Fitting a minibinder to the strands of OLC1v1026614C1

How does a small helical protein hold on to a row of strands where greasy side chains lie among charged ones? Burying nonpolar surface can pay, but burying a charge or a backbone group without a partner has a cost. This is the problem posed by a site on OLC1v1026614C1, from Oldenlandia corymbosa var. corymbosa. Every structure here is computed, and every verdict on binding is a prediction drawn from a modelled interface, not a measurement.

Target sequence, possibly one domain of the protein: MSAQLKKISSSVEVKADGNVFHEIGRDGLYRLPTICPRYVEGVVLHEGEWGKVGYVIIVTYNLDGRKIVMKNKVEAIDDAKRSSRYRAMDGELLAMYKTFAITYQVDTDGEGGKSLVTWTIEYEKINESIPDPNAMMELCINATRNFESYQLNMN

Starting binder, 89 residues: KKLSGEDLARVIRTIAALYLFFKKEGDLKNFKQVLDSNFPEEMALFSDEDIEEAVKELEDELSEEELEQFRQIIKSFRKEVRKRFEEEQ

Folding the sequences together gives this model.
Amino acid sequence: MSAQLKKISSSVEVKADGNVFHEIGRDGLYRLPTICPRYVEGVVLHEGEWGKVGYVIIVTYNLDGRKIVMKNKVEAIDDAKRSSRYRAMDGELLAMYKTFAITYQVDTDGEGGKSLVTWTIEYEKINESIPDPNAMMELCINATRNFESYQLNMN
Amino acid sequence: KKLSGEDLARVIRTIAALYLFFKKEGDLKNFKQVLDSNFPEEMALFSDEDIEEAVKELEDELSEEELEQFRQIIKSFRKEVRKRFEEEQ
Repeated sequence: MSAQLKKISSSVEVKADGNVFHEIGRDGLYRLPTICPRYVEGVVLHEGEWGKVGYVIIVTYNLDGRKIVMKNKVEAIDDAKRSSRYRAMDGELLAMYKTFAITYQVDTDGEGGKSLVTWTIEYEKINESIPDPNAMMELCINATRNFESYQLNMN
Repeated sequence: KKLSGEDLARVIRTIAALYLFFKKEGDLKNFKQVLDSNFPEEMALFSDEDIEEAVKELEDELSEEELEQFRQIIKSFRKEVRKRFEEEQ
């Protein structure tokens, strides 16, 4: 009987400031088209205010060469854990998933030179034939590597 | 102030993607609201050529009638934004 909540998780270590990563993920998402243009083509504010829990954005992803537009609510922000959760409210992925949420958490070494970014995707498939969202996980990982390159080249 | 070529191209592609998203939703009222909240200065600077570049992004997705509707929505919104900026001066 139907959807079970599933979860996939993957981590990537970067030579970059995890506090800056969290600042972008919390209230600087509009910068993603500049930071990782291959993966995020646009981000706009739809409702609320950047960085204020519950704000809603519309994101255009480039997912495996396909343009995917999603309306996402930033439903949780935890500054102590350097974490935010983005819940899909509308868009193409909801044709495959009844629920879909992406969370990052950043652990830093305290010196700002190295960080571990852990991405978690929580989802419920509409039926058993729907694949796990590995393409979106890979997008998250690759965008994180683009952030590393972007930050290193700003110096 | 002028938009750079790369920034302009990103705004154009974003506007086109947003139009398709809100049109599919049947919610073009919110399309204008989102543009106003995110791109008011850019819309004031948008040339007729910029509008046609956005139309080009939509040509494979929309009929000619729907493309003309898009042009009129953008032109009307641009006129409204330009008027507001004139009143601020």

At the start, L18, F21 and F22 in the binder's first helix cover the target's V44, H46, I58 and V69 between them, while its second helix runs past target residues V44 to H46. Each design is made from the best so far, called the reference, and compared with it.

Design 1. Were the binder to carry F21A, F22W and E25Q, all in its first helix, how would it fare?

Result: Likely far worse than the reference. In the starting binder, F21 rests against the target's I58, V69, K71 and D90, F22 against H46 and I58, and E25 near the like charge of D90. The swaps remove one ring, enlarge another and neutralize an acid, and no reliable pose emerges. The loss cannot be assigned to any one of them.

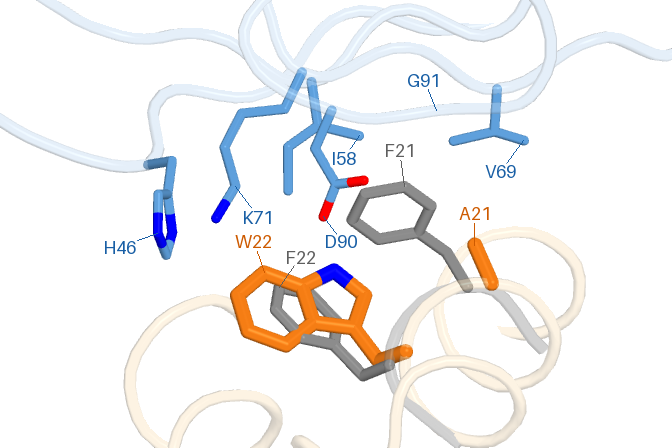
F21A and F22W laid onto the earlier design's pose near target H46, I58, V69, K71 and D90, with old side chains gray, new ones orange and target residues blue. Dashes in these pictures mark polar contacts in a single prediction; a bond that most other predictions lack is treated as absent in the text.

Design 2. In brief, what is the expected effect of F21E alone?

Result: It is expected to diminish binding greatly. Again the binder finds no trustworthy placement. Glutamate probably fails twice over, withdrawing a nonpolar ring from the target's I58 and V69 and bringing a negative charge toward its D90.

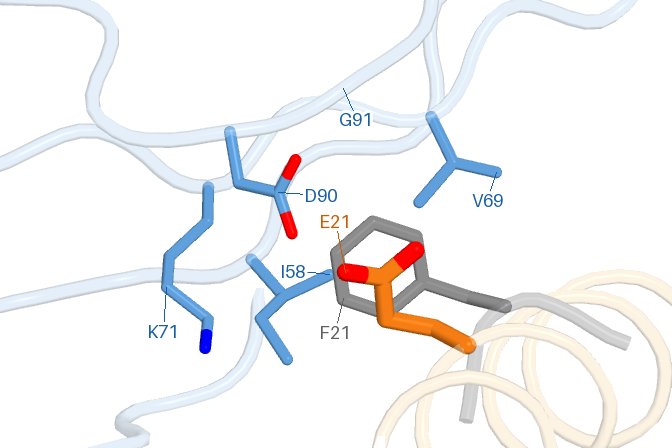
F21E beside target I58, V69, K71 and D90.

Design 3. Statement: S37R, in the second helix, would impair recognition of the target. True?

Result: Not true; recognition is predicted to improve. Serine makes no lasting contact, whereas arginine lies against the target's L45 and hydrogen-bonds to the backbone of H46 and G48. Its length apparently lets it reach a strand that serine cannot. S37R joins the reference.

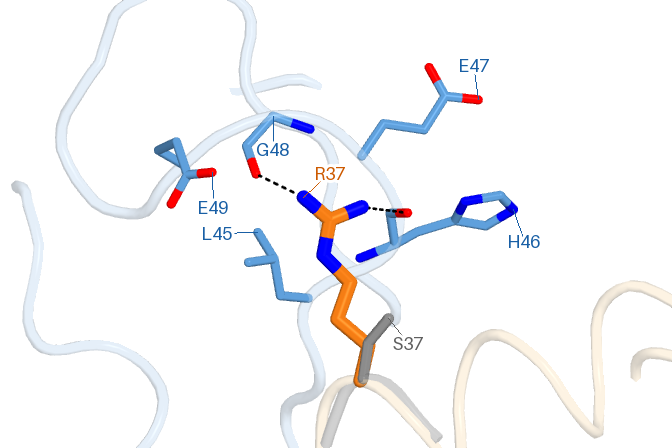
S37R beside target L45, H46, E47 and G48.

Design 4. Does R37A make this a weaker binder?

Result: Yes, a much weaker one in the prediction. Alanine loses the arginine's packing and hydrogen bonds, and the binder's neighboring N38 also stops resting on target L45. A short side chain seems to leave this stretch unsupported, although the contacts do not fully explain why the drop exceeds the earlier gain over serine. R37 stays.

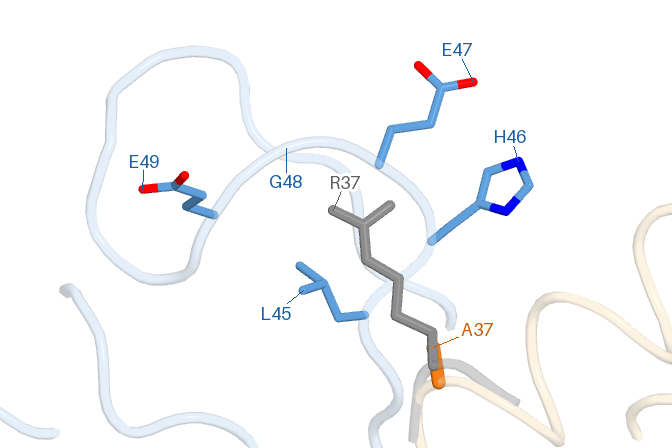
R37A beside target L45, H46, E47 and G48.

Design 5. Would you keep or drop T14Y, in the first helix?

Result: Drop it; predicted binding suffers badly. Threonine hydrogen-bonds to the backbone of target E41. Tyrosine instead bonds to the backbone of G42 and I58 and presses against G42, V43, V44 and T60, while the binder's R10 loses touch with target P33. The large ring may wedge the helix out of its preferred position. More contacts need not mean a better fit.

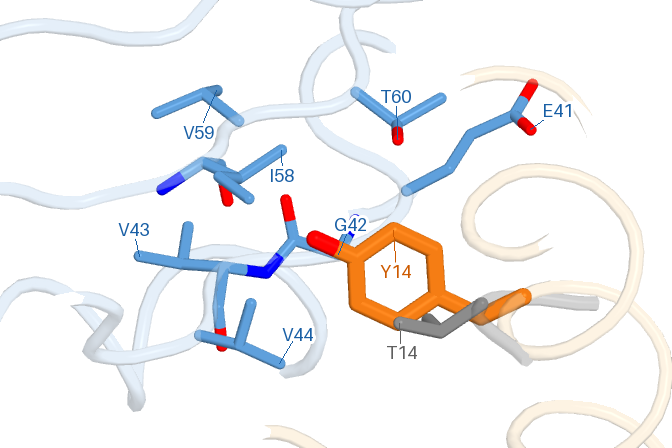
T14Y among target E41, G42, V43, V44, I58 and T60.

Design 6. We need a binder at least as good as the reference. Does F39L, in the loop after the second helix, clear that bar?

Result: Yes, it is predicted to roughly match it. Phenylalanine leans on the target's V44, and leucine keeps no consistent contact, so that particular touch appears dispensable. With nothing gained, the reference retains F39.

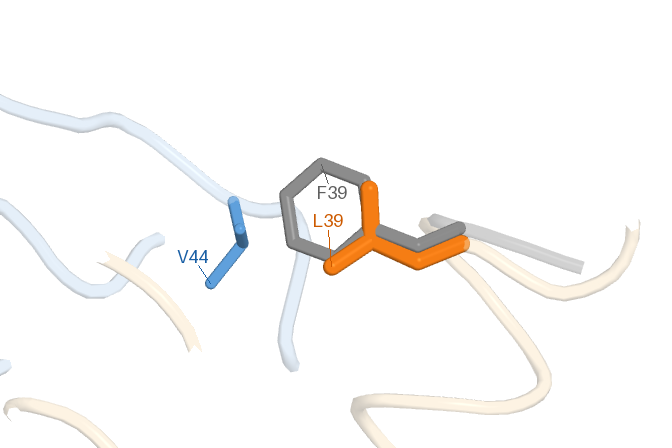
F39L beside target V44.

Design 7. Were the binder to carry E25K, how would it fare?

Result: Likely better than the reference. Glutamate holds a negative charge close to the target's D90. Lysine lies against that aspartate and forms a salt bridge with it, so the gain plausibly comes from turning repulsion into attraction. E25K is carried forward.

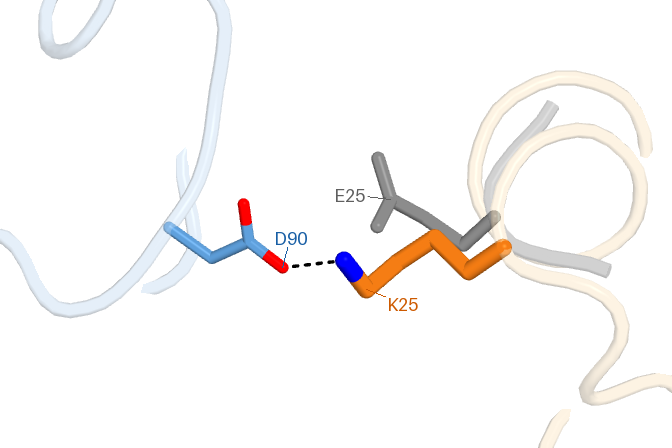
E25K beside target D90.

Design 8. What is the expected effect of T14V together with E53K in the fourth helix and I73L in the fifth?

Result: They are expected to enhance binding. In the current reference, T14 only grazes the target's E41, G42 and V44. Valine, similar in size but nonpolar, settles against E41, and the binder's R10 now also packs on E41 and hydrogen-bonds to its backbone. Positions 53 and 73 make no sustained target contact before or after. A snugger seat at position 14 is a reasonable guess, but the distant swaps could act through charge or folding, and none is tested alone. All three enter the reference.

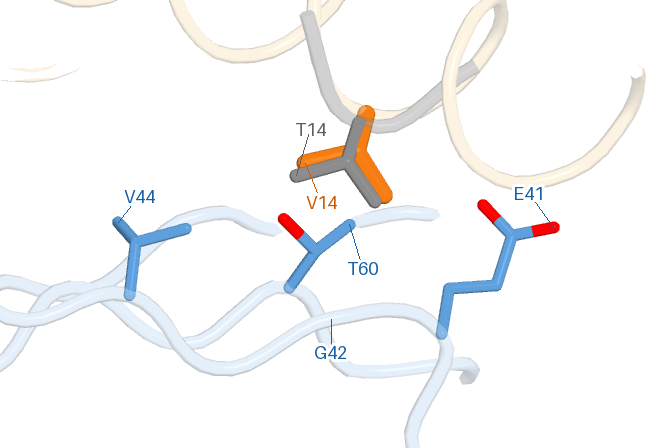
T14V beside target E41, G42, V44 and T60.

Design 9. Statement: R13K, A17G and F22Y, all in the first helix, would together impair recognition. True?

Result: True, recognition is predicted to be impaired. The binder's R13 packs and forms a salt bridge with target E41, despite the like charge of target K67 nearby; lysine keeps neither contact. Glycine gives up alanine's faint touch on the target's T60, K67 and V69, and may loosen the helix. Tyrosine keeps the packing on target H46 and adds a hydrogen bond to it, but leaves I58.

Elsewhere, binder N30 gains contact with H46 as V34 loses it, R10 loses its backbone bond to target E41, and V14 lifts off that residue. The damage is spread too widely to blame one swap, and all are discarded.

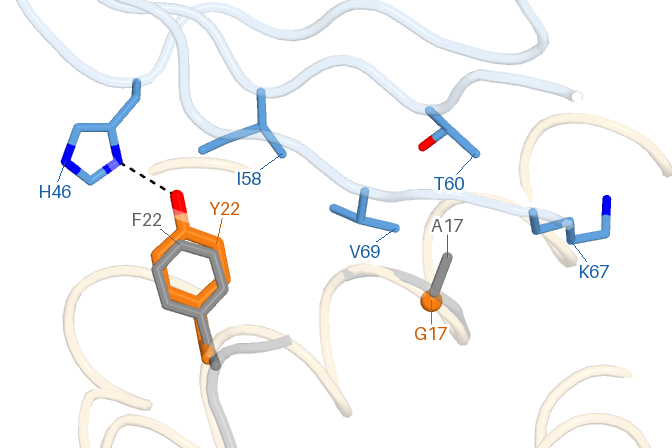
F22Y and A17G near target H46, I58, T60, K67 and V69.

Design 10. Does E41Q, in the binder's own third helix, make it a weaker binder?

Result: Not weaker, just about equivalent in the prediction. Neither glutamate nor glutamine engages the target from here, so removing this charge seems to matter little. The reference is unchanged.

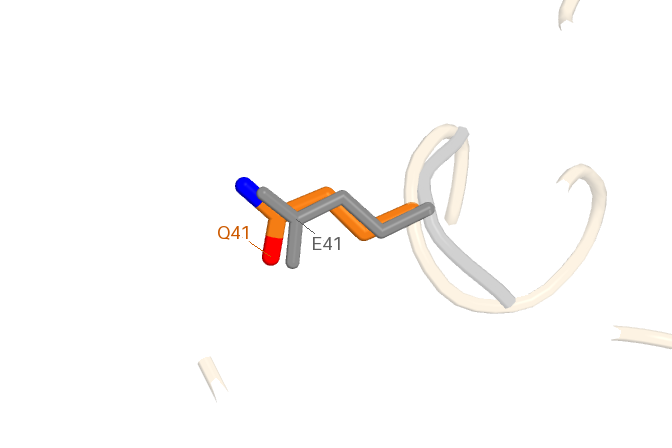
The binder's E41Q, with no target residue close enough to be drawn.

Design 11. Would you keep or drop R37K?

Result: Either way; predicted binding hardly shifts. Lysine preserves the packing on target L45 but lacks arginine's hydrogen bonds to the backbone of H46 and G48. Set beside serine and alanine, this suggests that a long, positively charged side chain reaching L45 matters more than those bonds. The reference keeps arginine.

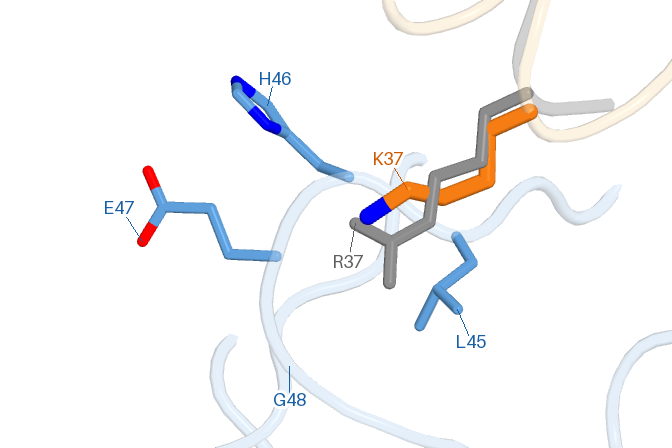
R37K beside target L45, H46, E47 and G48.

Design 12. Is F31Y, in the second helix, at least as good as the reference?

Result: Yes, it is expected to be about level. Neither ring makes regular contact with the target, so the added hydroxyl has no evident part to play in binding. F31 remains.

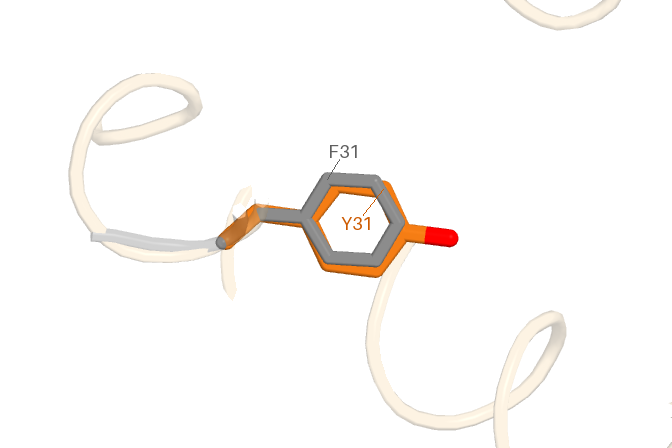
F31Y, with no target residue near enough to be drawn.

Design 13. Were the binder to carry F39Q, how would it fare?

Result: Likely worse than the reference. Glutamine loses the contact with target V44, but leucine did so without penalty, so that alone is a poor explanation. This time the binder's R13 also stops packing on target E41 and R37 loses its bond to the H46 backbone, while V14 picks up target G42 and N30 picks up H46. Perhaps a nonpolar residue in this loop helps hold the binding helices in register. The swap is set aside.

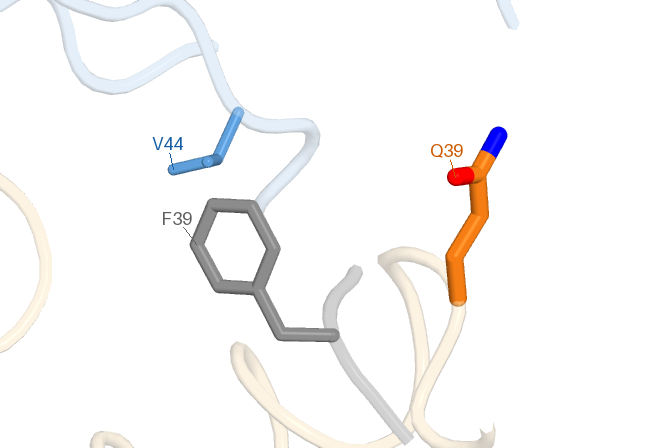
F39Q beside target V44.

Design 14. What is the expected effect of combining R13K and F21L with V34I in the second helix?

Result: They are expected to diminish binding sharply. In the reference, R13 pairs with target E41, F21 lies on target V69 and D90, and V34 on target V44 and H46. Each swap keeps the charge or nonpolar character while altering shape, yet the model yields no dependable pose. Conservative changes can evidently be costly in combination, though the share of each is unknown. None is kept.

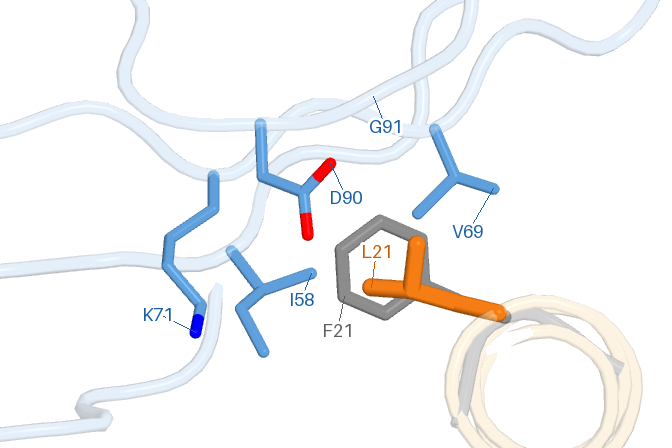
F21L near target I58, V69, K71 and D90.

Design 15. Statement: F22W alone would impair recognition. True?

Result: True, recognition is predicted to suffer. Tryptophan touches the same target residues as phenylalanine, H46 and I58, so the contacts do not explain the loss. The larger ring may simply fit the space less well. F22 stays.

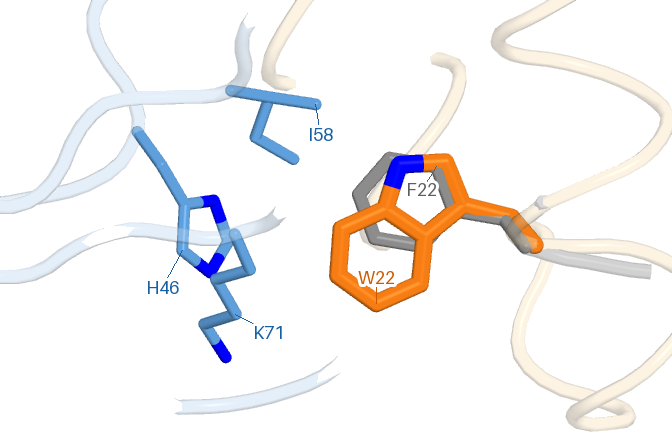
F22W beside target H46, I58 and K71.

The best design overall is design 8, which carries T14V, E25K, S37R, E53K and I73L. It is predicted to bind far better than the starting binder, with a confidently modelled interface.

Final sequence: KKLSGEDLARVIRVIAALYLFFKKKGDLKNFKQVLDRNFPEEMALFSDEDIEKAVKELEDELSEEELEQFRQLIKSFRKEVRKRFEEEQ

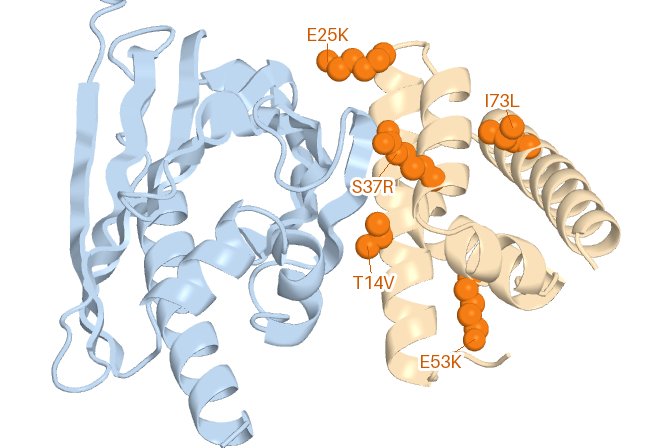
The whole final complex, with the target pale blue, the binder pale orange and the side chains that differ from the start as orange spheres.

What, then, does this target want? The predictions favor a nonpolar center, with binder L18, F21, F22 and V34 spread over the target's V44, H46, I58 and V69. Phenylalanine is the best-supported choice at both 21 and 22, and position 39 does well with phenylalanine or leucine.

Around that center, they favor long, positively charged side chains on the binder: lysine at 25 to pair with target D90, and arginine or lysine at 37 to reach target L45, where binder N38 also packs and bonds to the backbone. Near target E41, the best design uses R10, R13 and a compact valine at 14, though their separate contributions are untested.

The predictions argue against an acid at binder position 21 or 25, tyrosine at 14, tryptophan at 22, a short side chain at 37 and glutamine at 39. They also counsel caution about changing several interface residues at once, however similar the replacements look.